# Side-chain substitutions in a minibinder against a Caldanaerobius MazG protein

The target was a MazG nucleotide pyrophosphohydrolase domain-containing protein from Caldanaerobius, represented by this sequence: MIKEMEERIDRLLIDKGFKKEWDMIYTSLSRDWGEQFAMKVLKFYLMALITSEIGEYINAVKKGLGAQEEQEEWADIFIRLMNIPILDRFDAQKAVEGKMDKNEKRPYMYGTPQEGKR

The starting design was an 88-residue minibinder: MSKKDKEKKKQRKELKAILKILRKAEQKLKKQKKQGNKDFDDMIKRVKGKDKAGAKQLKSAKKAFLGTAKKLIKALSAIMKKIEKRLA

Predicted structure:
């Protein structure tokens, strides 16, 4: 369940001091530039880290390091992705399920209906 | 030291720590952008002449990855410059 994994990752982030780091960034930048700016900075910071993990996965695939190492690099991407719902305090499972419901109603791949085209 | 001086010193310390954190993330992303450029080029070279559609798809994926990395590096750089200006 995404919810259970989110909770497990949340505990890791607390235990390893990442939440404390986020709180310092949020509080300090909010004082000078407001809460929306502080949150934007944190999201760009996390997105930069996520993109870096994607780069590590690309490298593992290119090198052909084997299924175990590729899966570990993929897991790093997923774990880092889960930081965003934890930071922004939204229910990741609900967000994914809501999007899946919409995707399942689409008649075509990539979300573009062909029905009604001339 | 006055209450105001203490607060300013704490704020400067925090902003310097934030700069270090953001610079480290920017440097990590720059490294991965450079590595990804090489990895995509190597993969494209391996399929070139064998699978034209696959090479085109890899070039599109390369553009998407490098473009995303460039956008984030630019955003982090702009944020860091804003913080540096505050510290000046």
């Amino acid at each position: 369940m995404i919810k259970e994994m989110e909770e497990r990752i949340d505990r890791l982030l607390i235990d390893k001091g990442f939440k404390k780091e986020w709180d310092m960034i949020y509080t300090s930048l909010s004082r000078d530039w407001g809460e929306q700016f502080a949150m934007k900075v944190l999201k760009f910071y996390l997105m930069a880290l996520i993109t870096s993990e994607i780069g590590e996965y690309i490298n593992a695939v290119k090198k052909g390091l084997g299924a175990q190492e590729e899966q570990e690099e993929w897991a790093d991407i997923f774990i880092r992705l889960m930081n965003i719902p934890i930071l922004d305090r939204f229910d990741a499972q609900k967000a994914v399920e809501g999007k899946m419901d919409k995707n399942e109603k689409r008649p075509y791949m990539y979300g573009t209906p062909q029905e009604g085209k001339r | 030291m006055s209450k105001k001086d203490k607060e300013k010193k704490k704020q400067r310390k925090e902003l310097k720590a934030i700069l270090k954190i953001l610079r480290k993330a920017e440097q990590k992303l720059k490294k991965q952008k450079k590595q990804g450029n090489k990895d995509f080029d190597d993969m494209i070279k391996r399929v070139k002449g064998k699978d034209k559609a696959g090479a085109k798809q890899l070039k599109s994926a390369k553009k998407a990855f490098l473009g995303t990395a460039k956008k984030l590096i630019k955003a982090l750089s702009a944020i860091m410059k804003k913080i540096e200006k505050r510290l000046a």

The site lay on target helices. Its middle was largely hydrophobic and included Ile25, Trp33, Val41, Phe44 and Tyr45, with Arg31 and Asp32 on one flank and Glu56, Asn59 and Lys62 on the other. The binder laid two helices across this surface.

All structures and effects described here were computed rather than measured, and may not reflect real binding. Each variant was made from, and compared with, the best design up to that point, called the working design.

## The central face and its polar border

Valine in place of Ala75, on the binder's second helix, appeared in the prediction to improve binding. Both residues rested against target Phe44, although binder Leu76 lost its contact with that ring after the change. The larger, branched valine probably covered the aromatic surface better than a single methyl group could. This variant became the working design.

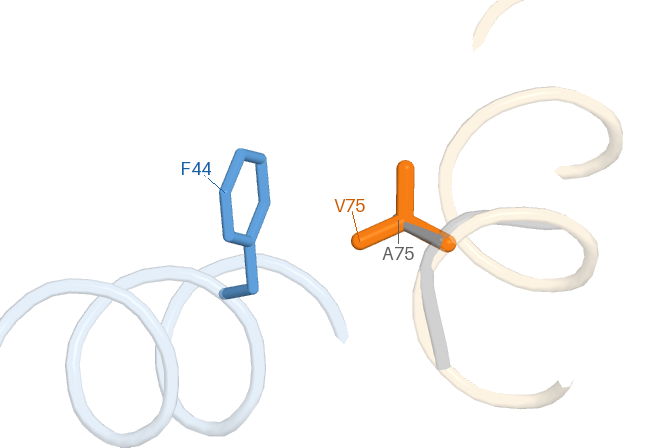
Valine in place of binder Ala75 beside target Phe44, with the old side chain in gray, the new one in orange and the target residue in blue. Only one of the repeated predictions is pictured each time, with dashes for its possible hydrogen bonds; the discussion ignores those that don't recur across predictions.

For phenylalanine in place of Leu29 with methionine in place of Lys38, both on the first helix, the predicted result was, in brief, far worse. Binder Leu29 had fitted against target Ala48 and Thr51, while Lys38 had lain near the similarly charged target Lys62. The variant could not be placed reliably on the target, leaving no new contacts to examine. An aromatic ring may have been too bulky at position 29, but the two substitutions were not tested separately.

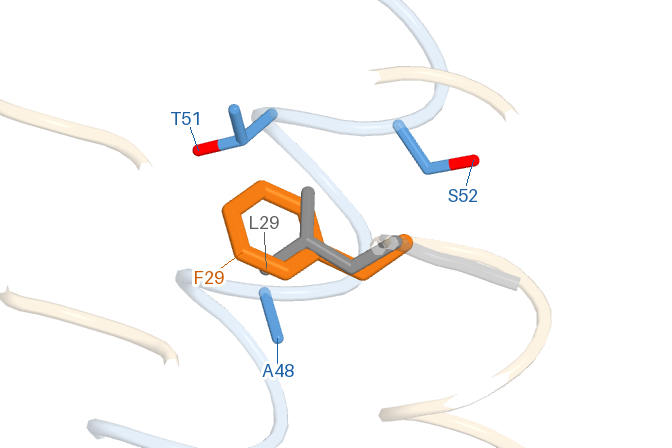
Phenylalanine in place of binder Leu29, with target Ala48, Thr51 and Ser52.

With leucine in place of Gln32, the modelled interaction lost a great deal of strength against the working design. This first-helix glutamine had lain against target Ser52 and Gly55 and formed a hydrogen bond to the backbone of target Glu56. The leucine variant had no dependable bound arrangement. Since a leucine side chain cannot form hydrogen bonds, the result suggested that this border of the site called for a polar partner.

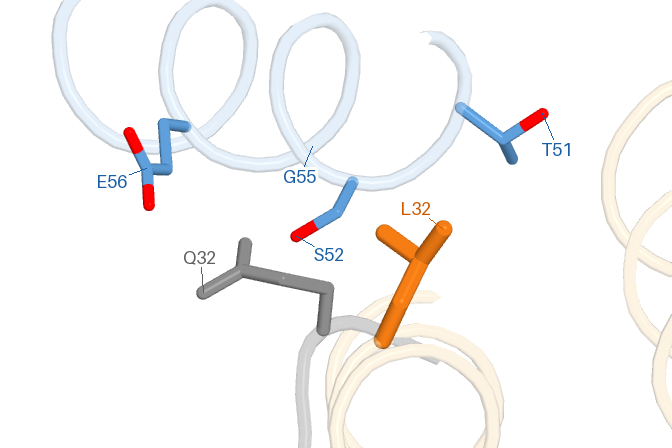
Leucine in place of binder Gln32, with target Thr51, Ser52, Gly55 and Glu56.

The next variant carried glutamate in place of Ile18, valine in place of Leu29 and glutamate in place of Lys82. Its predicted affinity came out far behind that of the working design. Binder Ile18 had nestled among target Met24, Ile25 and Leu29, binder Leu29 had met target Ala48 and Thr51, and Lys82 on the second helix had lain along target Trp33 and Phe37. How the variant would sit was uncertain. Burying a carboxylate at position 18 was a plausible penalty, though either other substitution could have contributed.

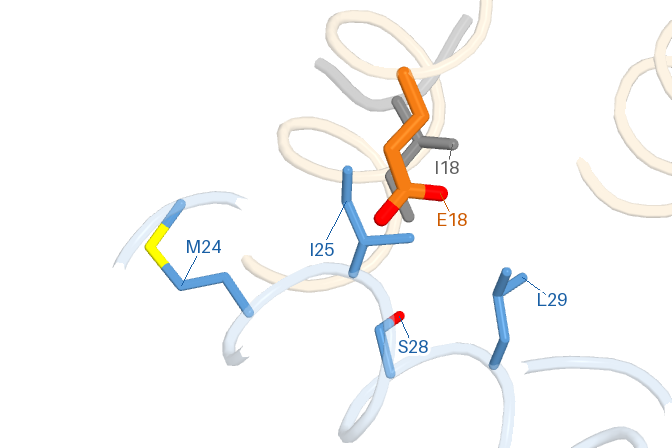
Glutamate in place of binder Ile18, with target Met24, Ile25, Ser28 and Leu29.

Phenylalanine in place of Leu15 together with alanine in place of Ile21, both on the first helix, compromised predicted affinity. The phenylalanine settled against target Ser28 and Trp33, which leucine had only grazed. Alanine, however, reached only target Tyr45, whereas isoleucine had also met target Glu21 and Ile25. Contacts shifted further along as well: binder Ala25 gained target Leu49, and binder Lys28 lost its salt bridge to target Glu56. The packing lost at position 21 may have outweighed anything the ring added.

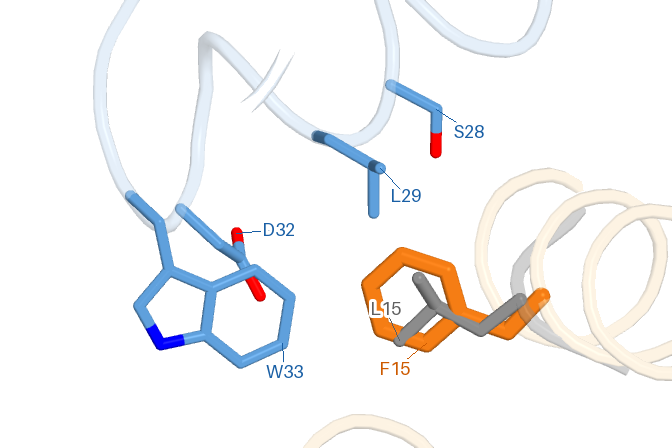
Phenylalanine in place of binder Leu15, with target Ser28, Leu29, Asp32 and Trp33.

## Around target Arg31, Asp32 and Trp33

The main point about isoleucine in place of Lys82 was that it left the predicted interaction essentially alone. Both side chains lay against target Trp33 and Phe37. Lysine therefore seemed to serve here through its hydrocarbon stem, which isoleucine could replace, with little need for its charge. The working design kept Lys82.

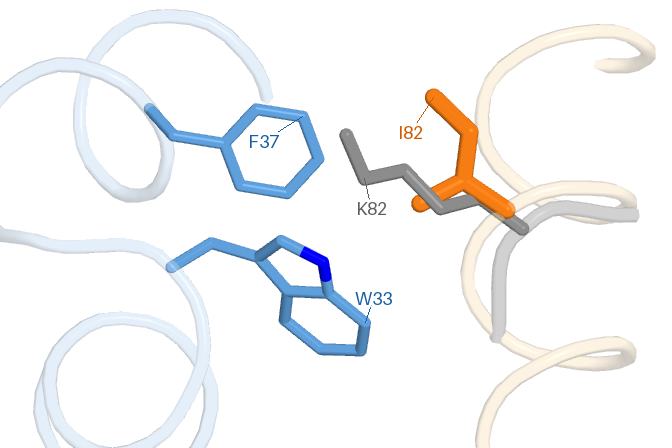
Isoleucine in place of binder Lys82, with target Trp33 and Phe37.

Glutamate in place of Ala69 with arginine in place of Lys82, both on the second helix, appeared to impair modelled binding severely. Arginine preserved the contacts with target Trp33 and Phe37, while glutamate pressed against target Thr51, which alanine had scarcely reached. Binder Lys28 lost its salt bridge to target Glu56, and binder Arg46 its hydrogen bond to the backbone of target Lys62. A larger, charged residue at position 69 may have disturbed the seating of the binder, although no variant isolated it.

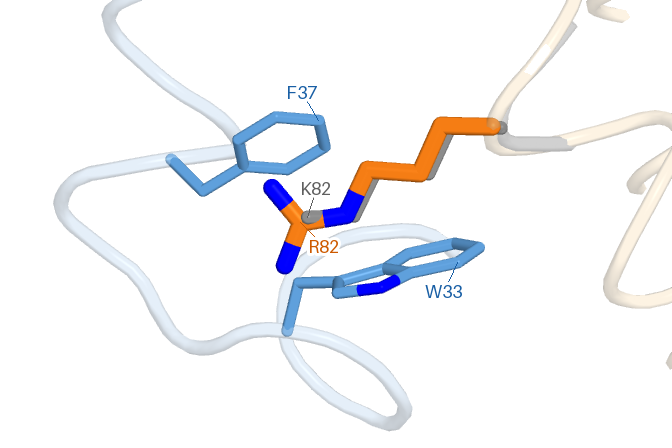
Arginine in place of binder Lys82, with target Trp33 and Phe37.

In a word, the prediction for arginine in place of Gln11 with valine in place of Ile79 was neutral. On the first helix, arginine kept the glutamine's contact with target Arg31 and formed a salt bridge to target Asp32, but also brought positive charge close to Arg31. Attraction and repulsion may have cancelled. On the second helix, valine met target Val41 as isoleucine had. Neither substitution was retained.

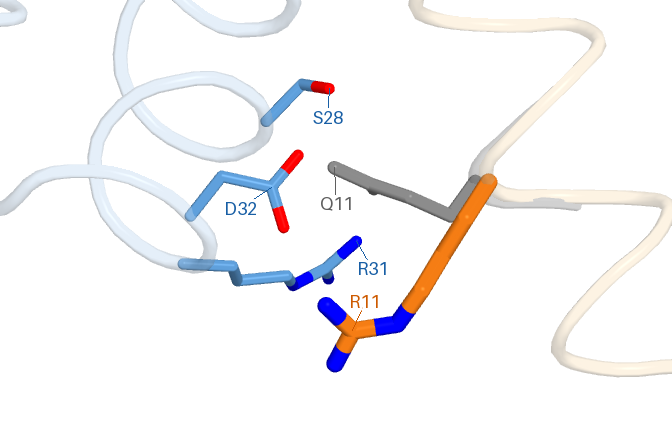
Arginine in place of binder Gln11, with target Ser28, Arg31 and Asp32.

With histidine in place of Thr68 and lysine in place of Arg86, both on the second helix, the computed interaction lost strength against the working design. Threonine had brushed target Thr51, whereas histidine found no lasting partner. Lysine kept the salt bridge to target Asp32 and the contact with target Trp33, but no longer packed against Asp32. Arginine's broad, flat guanidinium group may have fitted better, though these small differences did not clearly explain the loss.

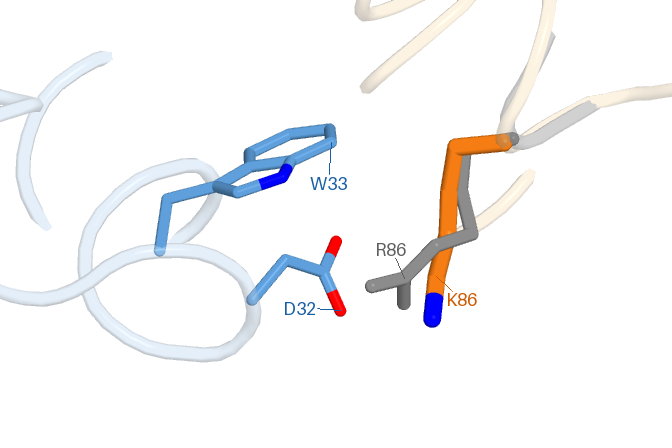
Lysine in place of binder Arg86, with target Asp32 and Trp33.

## The acidic patch at target Glu53 and Glu56

The predicted affinity of the variant with leucine in place of Lys28 came out about even with that of the working design. This first-helix lysine had touched target Ser52 and formed salt bridges to target Glu53 and Glu56, while lying close to the positive target Arg80. Leucine kept only the Ser52 contact. The bridges apparently brought little net benefit, perhaps because repulsion from Arg80 offset them. The leucine was not carried forward.

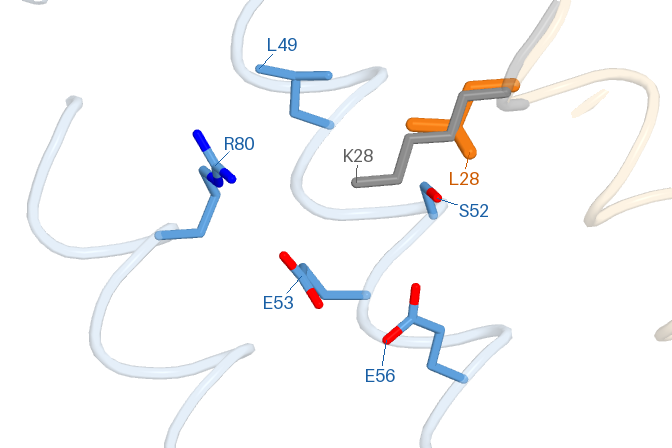
Leucine in place of binder Lys28, with target Leu49, Ser52, Glu53, Glu56 and Arg80.

Aspartate in place of Lys28 combined with lysine in place of Gln32 boosted predicted affinity. Aspartate gave up the old salt bridges and only skimmed target Ser52. The new Lys32 kept the glutamine's contact with Ser52 and lay along target Glu56, forming a salt bridge where there had been a backbone hydrogen bond. In effect, the positive charge moved one helical turn, where it could plausibly engage Glu56 with less repulsion from target Arg80. Both substitutions entered the working design, with their separate contributions unresolved.

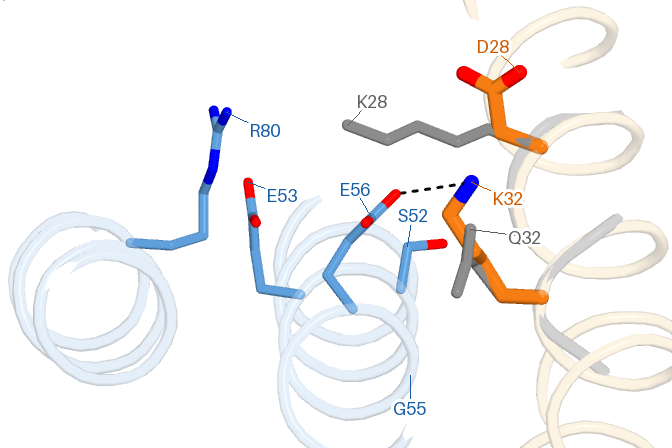
Lysine in place of binder Gln32 and aspartate in place of binder Lys28, with target Ser52, Glu53, Gly55, Glu56 and Arg80.

## Along the binder's first helix and its neighbours

What mattered about threonine in place of Leu15 with serine in place of Ala69 was that the pair weakened the modelled interaction. Leucine had loosely bordered target Ser28, Leu29, Asp32 and Trp33, whereas threonine made no persistent contact. Serine, like alanine, hardly reached target Thr51. Binder Gln11 lost its hydrogen bond to the backbone of target Ser28 and binder Arg86 its packing against target Asp32, although binder Ile79 gained target Phe44. Leu15 may thus have supported its neighbours, but a cost from the serine could not be excluded.

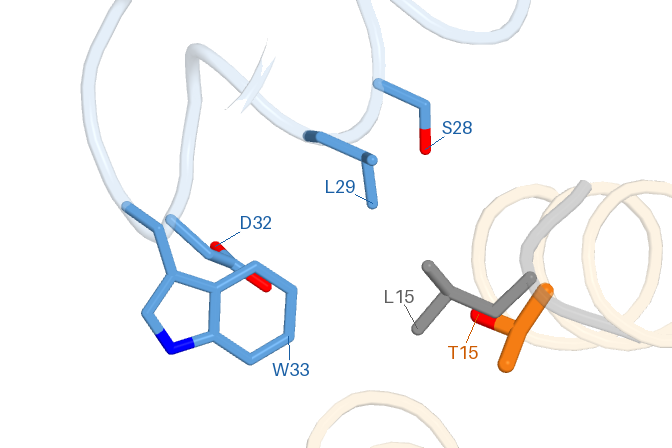
Threonine in place of binder Leu15, with target Ser28, Leu29, Asp32 and Trp33.

Methionine in place of Leu15 with glutamate in place of Leu22 appeared to impair predicted binding greatly. Methionine made fuller contact than leucine with target Leu29, Asp32 and Trp33. Glutamate, however, all but withdrew from target Val41 and Tyr45, which Leu22 had covered. Among other shifts, binder Gln11 lost its hydrogen bonds to target Ser28 and Asp32. A charge facing the hydrophobic middle of the site was the likelier cause, though the methionine was never tested alone.

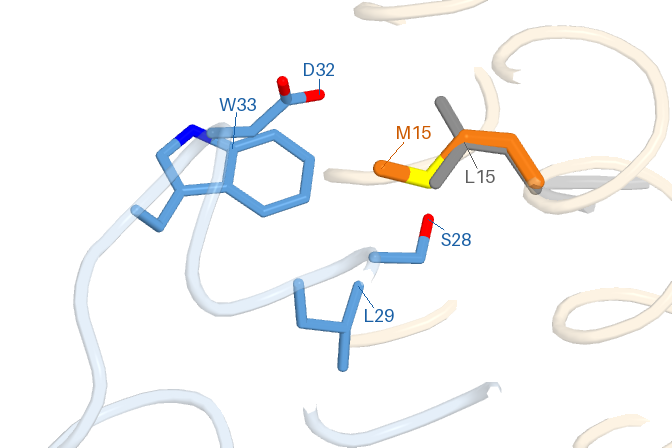
Methionine in place of binder Leu15, with target Ser28, Leu29, Asp32 and Trp33.

Another variant combined glutamine in place of Ile18, glutamine in place of Lys32 and tryptophan in place of Met43. Put briefly, its predicted binding was far worse. No trustworthy complex emerged, so only the former contacts could be considered: Ile18 with target Met24, Ile25 and Leu29, Lys32 with target Ser52 and Glu56, and Met43 with target Lys62. Earlier working designs had accommodated Gln32, so suspicion fell more on the polar residue at position 18 or the bulky ring at position 43.

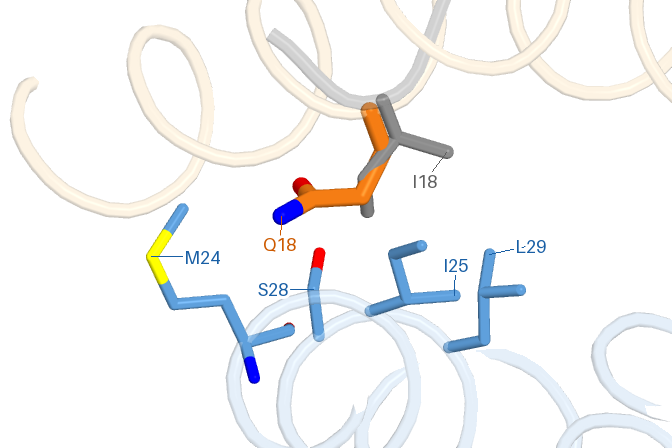
Glutamine in place of binder Ile18, with target Met24, Ile25, Ser28 and Leu29.

With threonine in place of Lys32 and tyrosine in place of Val75, the interaction was predicted to lose strength against the working design. Threonine touched target Ser52 and Gly55 but offered no salt bridge to target Glu56. Tyrosine, on the second helix, met target Phe44 as valine had. The missing charge pair was the most visible explanation, although the size of the tyrosine may also have mattered.

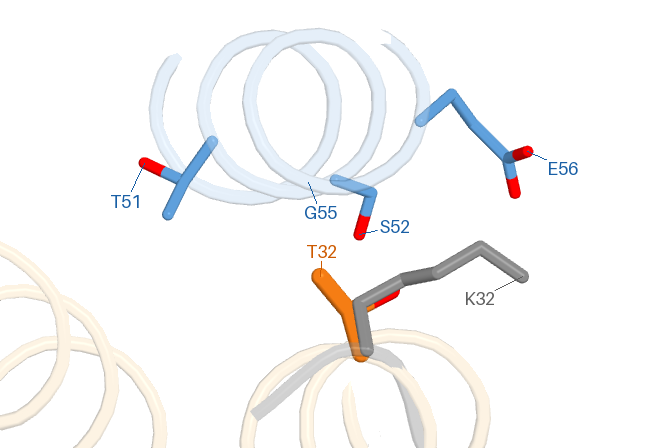
Threonine in place of binder Lys32, with target Thr51, Ser52, Gly55 and Glu56.

A further variant carried aspartate in place of Lys8, arginine in place of Glu14 and alanine in place of Ser77. Its computed affinity came out ahead of that of the working design. Lys8 had had no stable partner, whereas aspartate formed a salt bridge to target Arg31. Arginine at position 14 kept the contact with target Met24 and the hydrogen bond to target Ser28, but replaced the glutamate's bridge to Arg31 with a like charge. Binder Gln11 also lost a hydrogen bond to Ser28.

Position 77, on the second helix, had no consistent target contact before or after, though alanine generally favors a helix more than serine does. The new bridge or a steadier helix may have helped, but the contacts alone did not settle the cause. All three substitutions were kept.

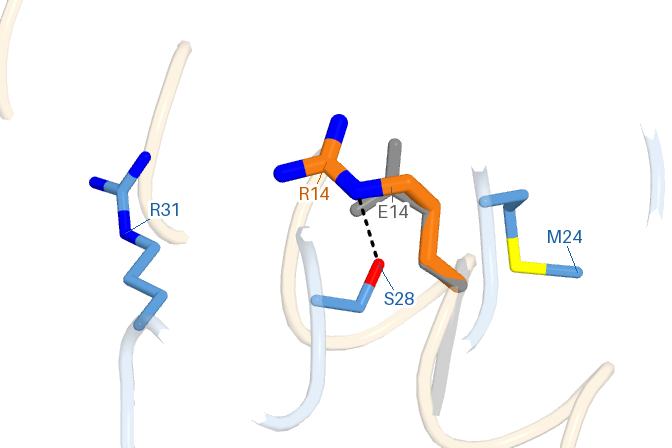
Arginine in place of binder Glu14, with target Met24, Ser28 and Arg31.

## The interface as a whole

The best design overall had this sequence: MSKKDKEDKKQRKRLKAILKILRKAEQDLKKKKKQGNKDFDDMIKRVKGKDKAGAKQLKSAKKAFLGTAKKLIKVLAAIMKKIEKRLA

It differed from the start by Asp8, Arg14, Asp28, Lys32, Val75 and Ala77. Its predicted binding was far better than that of the starting design, and its interface was modelled with confidence.

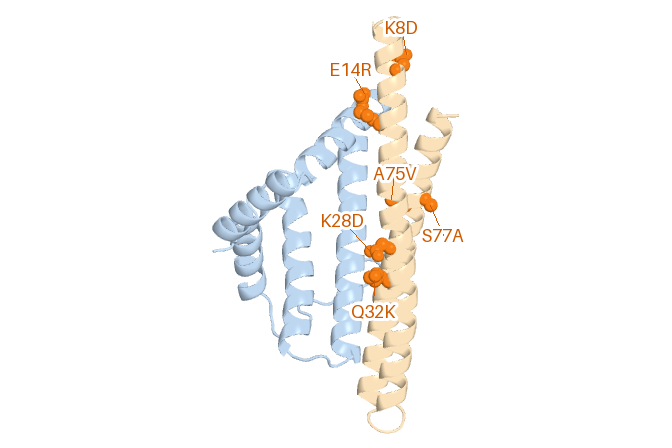
The whole final complex, with the target in pale blue, the binder in pale orange and the side chains that differ from the start as orange spheres.

The predictions favored a binder with a largely aliphatic centre. Binder Ile18, Ile21, Leu22 and Leu29 covered the target's hydrophobic middle, supported from the second helix by Phe65, Leu72, Val75, Ile79 and Ile83. Valine against target Phe44 was the only gain traced to a single substitution. At binder position 82, either lysine or isoleucine supplied suitable hydrocarbon surface for target Trp33 and Phe37.

At the flanks, the favored design paired opposite charges: binder Glu7 and Asp8 with target Arg31, binder Arg86 with target Asp32, and binder Lys32, introduced alongside Asp28, with target Glu56. Binder Asp39 and Asp42 bridged to target Lys62 but were never varied. Salt bridges formed close to a like charge, as from binder Lys28 or Arg11, brought no evident advantage.

The predictions argued most directly against leucine at binder position 32. With less certainty, because the substitutions came in groups, they also disfavored polar or charged residues at positions 18, 22 and 69, a smaller side chain at position 21, and the replacements tried for binder Leu15 and Leu29.